# Fitting a helical minibinder to HypC

The target is HypC from Planctomycetota, a small protein involved in hydrogenase maturation. Its binding site is a largely nonpolar patch of strands and loops with charged residues at the edges.

Target sequence: MCLGVPGQVVEWLDRDPVFGRASIEFEGVRRVCHMACVPHAEVGEYVVVHAGIAISLIDSAEAQRLLDELRTLGLDDELPSTGDENRLDTASGELSP

Starting binder, 63 residues: SSEKEELEEMLEFIEEMMEILKEIYEEIKKSGGERSRKIAERIAELLEIFYERYKRIKKILDQ

Modelled complex:
């Protein structure tokens, strides 16, 4: 099952268990993602991200397998690129309850 | 007032979060399996938390 794109946690910005956010790296591109589904993730761990939300922790082998699957299916454009935004990027930058 | 606008922006954010979480929930239910079930349970918990927060903000704005 692939509901999103694998990335690596590089920095927590806010550790609130509901509204927390972290910087996630996707093949050299960094995006701020919401971490409520994975509040115990640690820097260096891998997550699956959908629409700006990290939904599950995965290990490095699973992360690589998902990346290979995306490439095989021709879905490389699902990876974030410099300048891309998701549905929550502009809204989430201002909101921390 | 500026306070009202901030609360309205928070409602919009919460609505968007809940919509995305619902989309993920529906896709996960198609997959089945233990990991998918655990993710769905966490999403359901979050939706309840966001909905309760939404109701509180809405009540403040309706005063």
């Amino acid at each position: 099952m692939c509901l999103g794109v694998p990335g690596q946690v590089v920095e927590w910005l806010d550790r609130d268990p509901v509204f927390g956010r972290a910087s996630i790296e996707f093949e050299g591109v960094r995006r701020v993602c919401h971490m409520a589904c994975v509040p115990h993730a640690e820097v260096g761990e891998y997550v699956v991200v959908h629409a700006g939300i990290a939904i599950s922790l995965i290990d490095s082998a699973e992360a690589q397998r998902l990346l290979d699957e995306l490439r095989t299916l021709g879905l490389d454009d699902e990876l974030p690129s410099t300048g891309d935004e998701n549905r929550l990027d502009t809204a989430s930058g201002e909101l921390s309850p | 007032s500026s306070e009202k606008e901030e609360l309205e922006e928070m409602l919009e954010f919460i609505e968007e979060m809940m919509e995305i979480l619902k989309e993920i929930y529906e896709e996960i239910k198609k997959s089945g399996g233990e990991r998918s079930r655990k993710i769905a349970e966490r999403i359901a918990e979050l939706l309840e938390i966001f909905y309760e927060r939404y109701k509180r903000i809405k009540k403040i704005l309706d005063q």

Initially, binder helix 1 lies across target H34, H50, I53 and I55, while helix 2 covers target V18, F19, A36 and C37. All structures and outcomes here are computed predictions, and real binding may differ. Each design is compared with the parent sequence, the best one up to that point.

## Helix 1 and the target's strands

The first design carries I20T. In helix 1, I20 rests against target A51, I53, R87 and L88. The design ranks lower. Threonine keeps only I53, and the salt bridges from binder E16 and E23 to target R87 disappear. A smaller, polar side chain probably covers this patch less well.

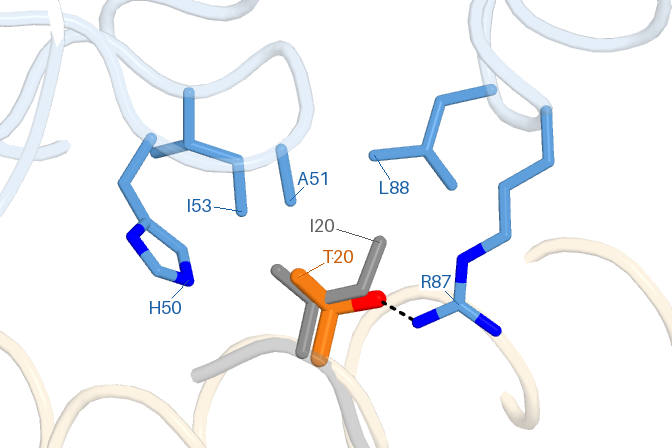
I20T, with the old side chain gray, the new one orange, and target H50, A51, I53, R87 and L88 blue. Here and below, any dashes link polar atoms that lie close in one sampled model; the description keeps to bonds found in a majority of the models.

L21F changes the neighboring leucine, which contacts target I53. The result is a predicted gain, and L21F enters the parent sequence. Phenylalanine has the same partner, so the contacts alone do not explain the gain, though its ring may fill the space better.

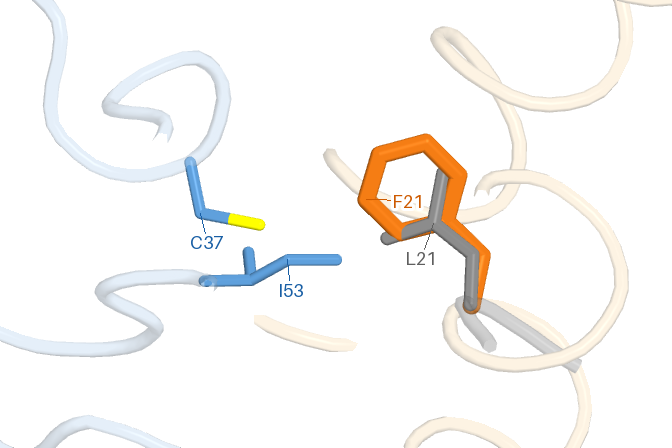
L21F beside target C37 and I53.

M10K replaces a methionine early in helix 1 that leans on target L95. It is inferior by the score. Lysine still reaches L95, but its charge is probably a poorer match for a nonpolar partner.

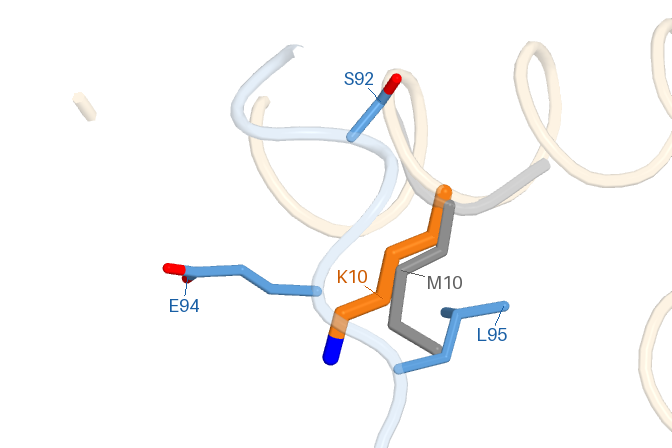
M10K with target S92, E94 and L95.

I24R alters a helix 1 residue seated against target H50 and I55. The predicted loss is large. The binder can no longer be placed reliably, perhaps because a long, charged side chain cannot fit against these strands.

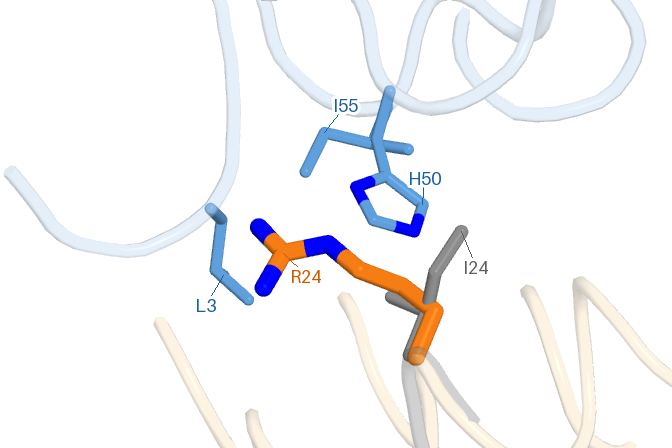
I24R overlaid on the parent's pose, with target L3, H50 and I55.

F13R/E19N changes two helix 1 residues: F13 contacts target F19, H34 and L88, while E19 grazes R87. The design ranks far lower. R13 meets only target T90, N19 has no stable partner, and binder M10 and M17 lose target L95 and I53, respectively. Lost aromatic packing is a plausible cause, although the mutations are not separated.

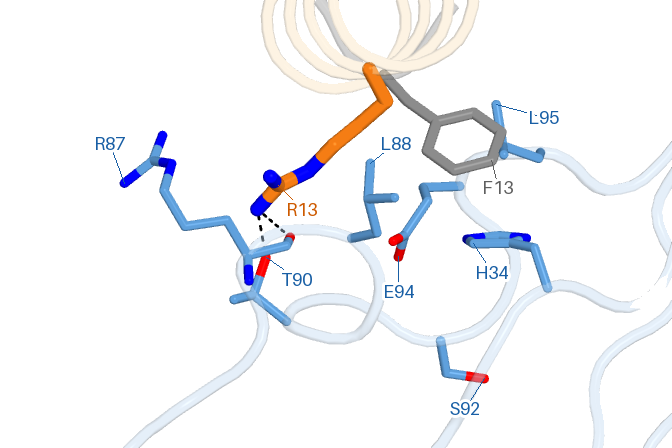
F13R among target H34, R87, L88, T90 and L95.

E23A shortens a helix 1 glutamate that, in this parent, only brushes target H50. It is far inferior by the score. Alanine makes no lasting contact, and binder M10 and F13 lose target L95 and L88, respectively. The faint original contact does not explain so large an effect.

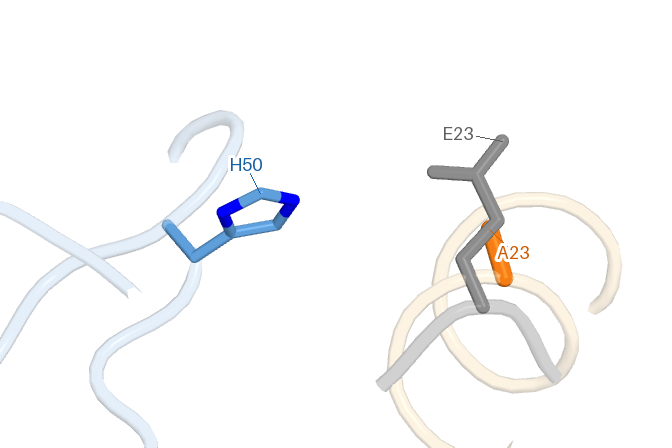
E23A near target H50.

## Both helices and the surrounding loops

I28M/L46V spans both helices. I28 in helix 1 just reaches target L3, and L46 in helix 2 sits on A36 and C37. The design ranks higher, and both mutations are carried forward.

M28 now meets target M1, while V46 retains A36 and C37. The binder shifts, bringing its M10 onto target F19 and its I14 onto V18 and F19, while giving up contacts with target R87, L88 and L95. Better coverage of the nonpolar V18–F19 loop may explain the gain, but neither mutation can be credited alone.

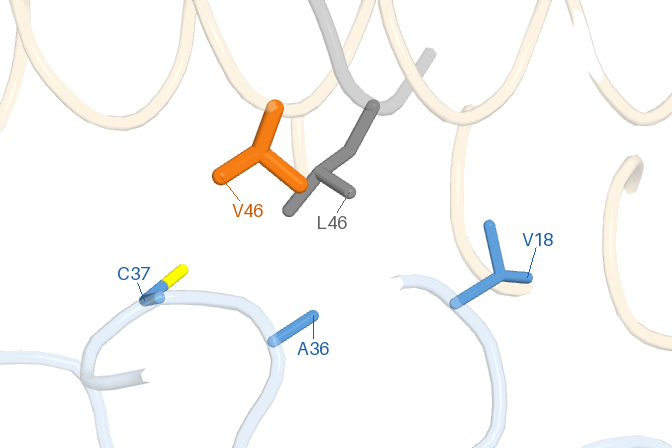
L46V with target V18, A36 and C37.

E16P changes a helix 1 glutamate that now has no regular target partner. The outcome is a large predicted loss. Proline has no partner either, and binder I14, R42 and R53 lose target V18, P39 and D16, respectively. Proline lacks a backbone amide hydrogen and probably distorts the helix.

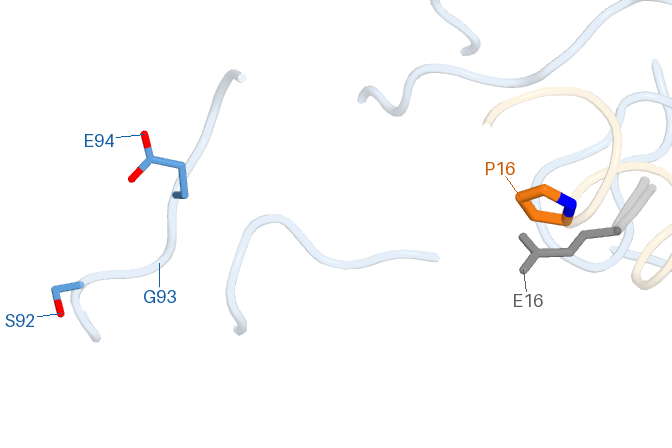
E16P near target S92, G93 and E94.

R35N/V46I acts on helix 2, where R35 forms a salt bridge with target E62 and V46 touches A36 and C37. This design ranks far lower. The bridge is gone, and although I46 keeps both partners, the binder moves, separating its I14, R42 and F50 from target V18, P39 and A36. Isoleucine's shape may suit this spot poorly, or asparagine may weaken the helix.

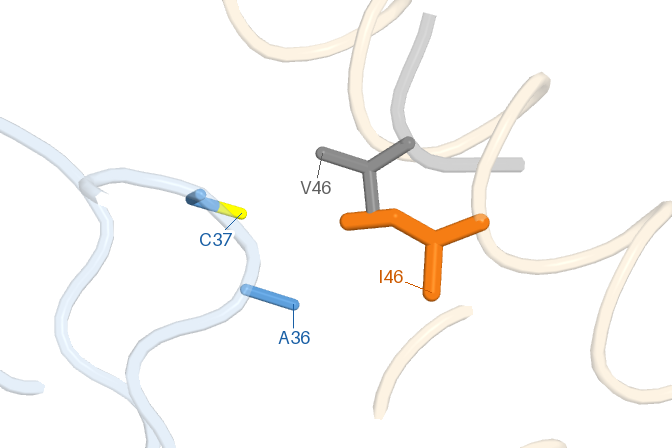
V46I against target A36 and C37.

I39L changes the branching of a helix 2 side chain resting on target S56. It is inferior by the score. Leucine contacts target C37 instead, the pose shifts, and binder R42 loses its packing against C37 and P39. Shape seems to matter here, since size and polarity hardly change.

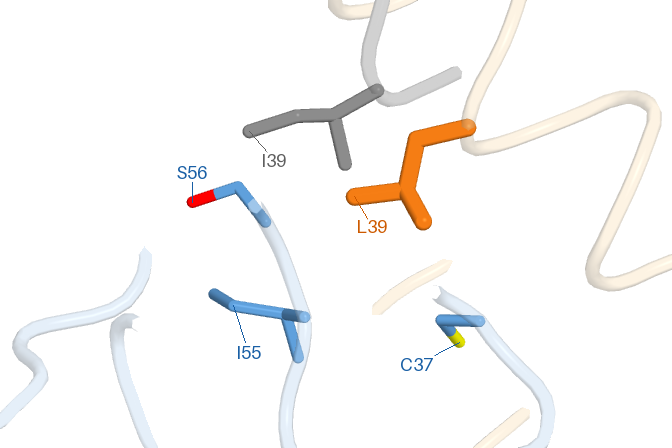
I39L with target C37, I55 and S56.

R35Q changes only the arginine paired with target E62. The ranking is essentially unchanged, and the parent keeps R35. Glutamine lies against target L3 instead, so the salt bridge appears replaceable. Its loss alone is therefore unlikely to explain R35N/V46I.

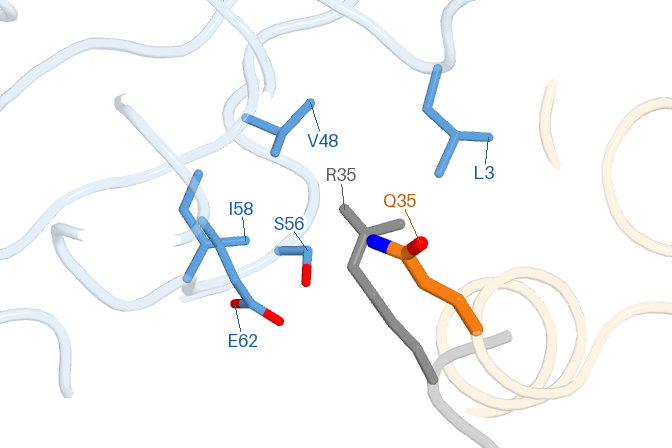
R35Q among target L3, V48, S56, I58 and E62.

## Aromatic contacts and the interface rim

In F13L/I49M, the original F13 contacts target F19, H34, G93 and L95, while I49 in helix 2 skims P17 and V18. The pair gives a predicted loss. M49 sits more fully against P17 and V18, but L13 reaches only target F19 and A91. Binder I14, M17 and F50 also lose contacts, while others form along helix 1. Removing the ring may outweigh the added packing, though either mutation could contribute.

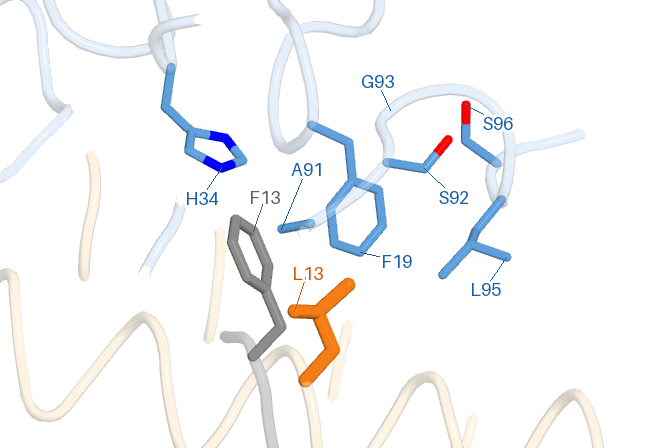
F13L with target F19, H34, A91, G93 and L95.

F21Y adds a hydroxyl to the ring now lying on target C37 and I53. The design ranks about level and is not carried forward. Tyrosine keeps both partners, and binder E27 gains a hydrogen bond to target H50. Either aromatic ring seems to supply the packing.

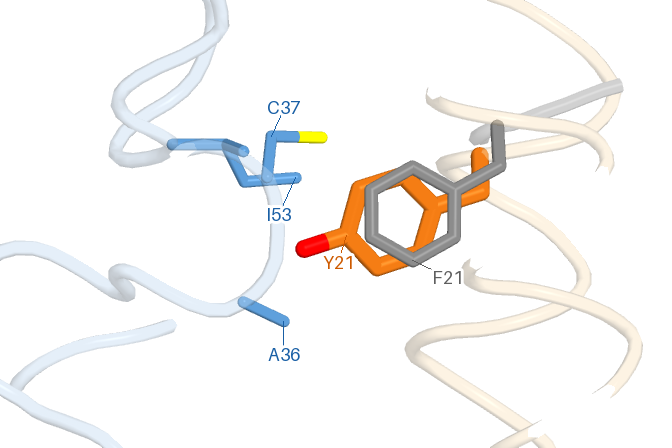
F21Y beside target A36, C37 and I53.

E27I replaces a glutamate late in helix 1 that touches target M1. It is far inferior by the score. Isoleucine only grazes target L3, although binder M10, M17 and I24 gain nonpolar contacts. Glutamate's reach and charge may suit the target's amino terminus.

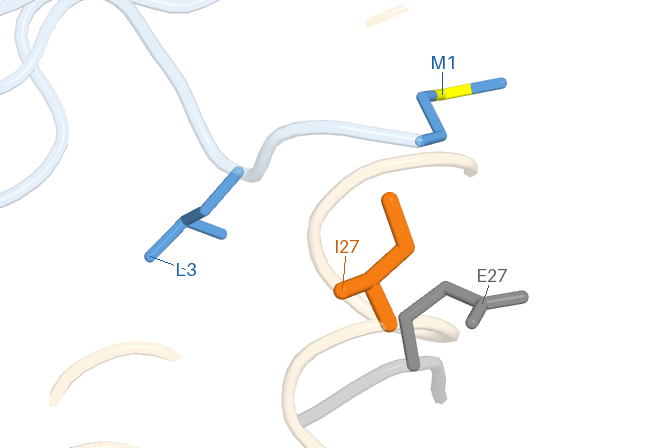
E27I near target M1 and L3.

E9K/R42G pairs E9, a helix 1 residue without a consistent partner, with R42 in helix 2, which hydrogen-bonds to the backbone of target A36 and C37 and lies against C37 and P39. There is no clear predicted change, and the parent stays. Neither new residue engages the target. R42 may be dispensable despite its contacts, or K9 may compensate.

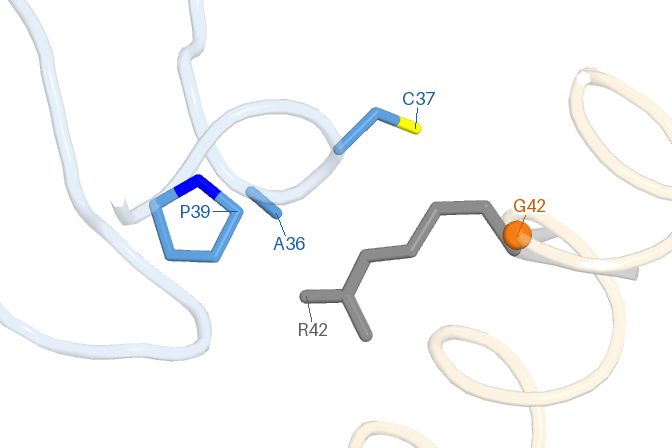
R42G with target A36, C37 and P39.

F13L/I43F again replaces the ring contacting target F19, H34, G93 and L95, along with a helix 2 isoleucine that brushes C37. The design ranks far lower and yields no dependable binding arrangement. Because F13L/I49M suffers less, crowding by F43 may add to the cost of losing F13.

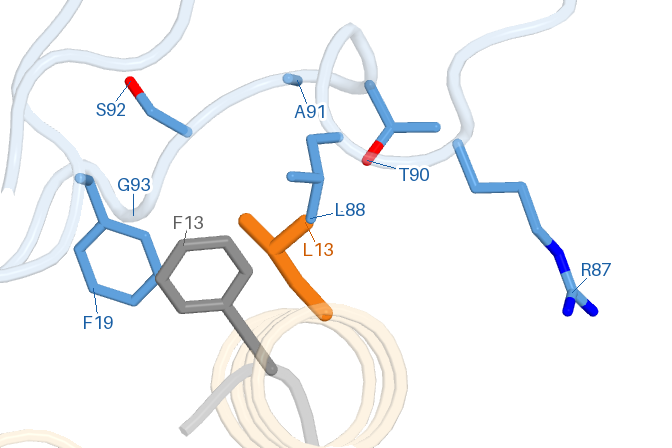
F13L with target F19, R87, L88, A91 and G93.

E16G removes the side chain at a helix 1 position with no stable target contact. It is comparable by the score, and the parent keeps E16. Glycine also stays clear of the target. This suggests that the E16P loss comes from proline's backbone constraints rather than the missing glutamate.

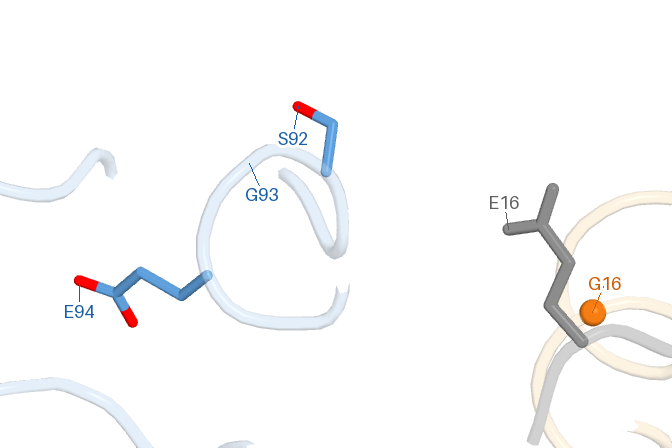
E16G near target S92, G93 and E94.

E27D/R53I changes E27, which touches target M1, and R53 in helix 2, which forms a salt bridge with target D16 and leans on V18. The predicted loss is large. D27 loses M1, and I53 contacts target V18 and F19 without the bridge. The pose shifts, and binder I14 leaves V18. Both the shorter acid and the lost charge pair could contribute.

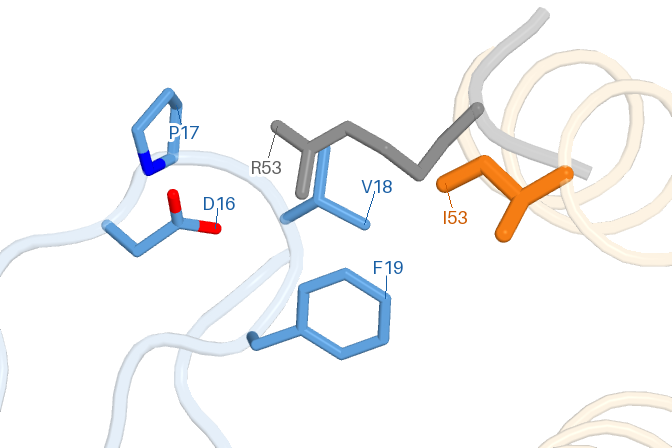
R53I beside target D16, P17, V18 and F19.

## The whole interface

The best design carries L21F/I28M/L46V. It ranks far higher than the start, and its interface is predicted with confidence.

Final sequence: SSEKEELEEMLEFIEEMMEIFKEIYEEMKKSGGERSRKIAERIAEVLEIFYERYKRIKKILDQ

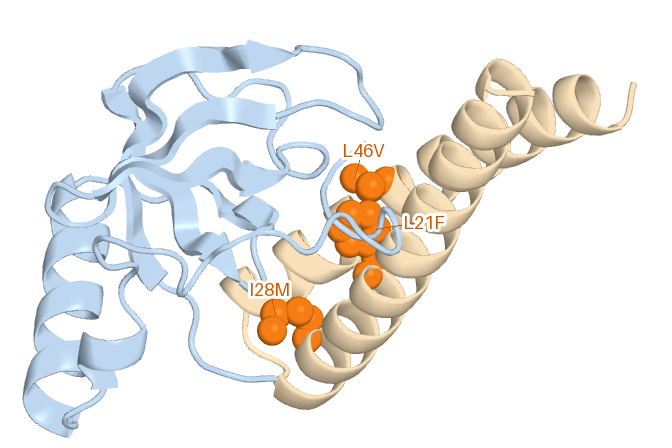
The final complex, with the target pale blue, the binder pale orange, and the side chains changed by L21F/I28M/L46V as orange spheres.

The predictions favor a continuous nonpolar face on helix 1. Binder M10, F13 and I14 cover the target's V18–F19 loop, while M17, I20, F21 and I24 cover the strands around target H34, H50 and I53. An aromatic ring suits binder position 21. Phenylalanine also seems preferred at 13, although it is only ever replaced alongside another mutation.

Near target M1, the predictions favor binder E27 and M28, the latter supported only together with V46. On helix 2, they favor I39 against target S56, with V46 and F50 covering the loop around A36. Binder R53, paired with target D16, may be worth keeping, whereas R35 and possibly R42 are replaceable.

The changes to avoid, by these predictions, are polar or charged side chains at binder positions 10, 20 and 24, proline within helix 1, alanine at 23, isoleucine at 27 and leucine at 39.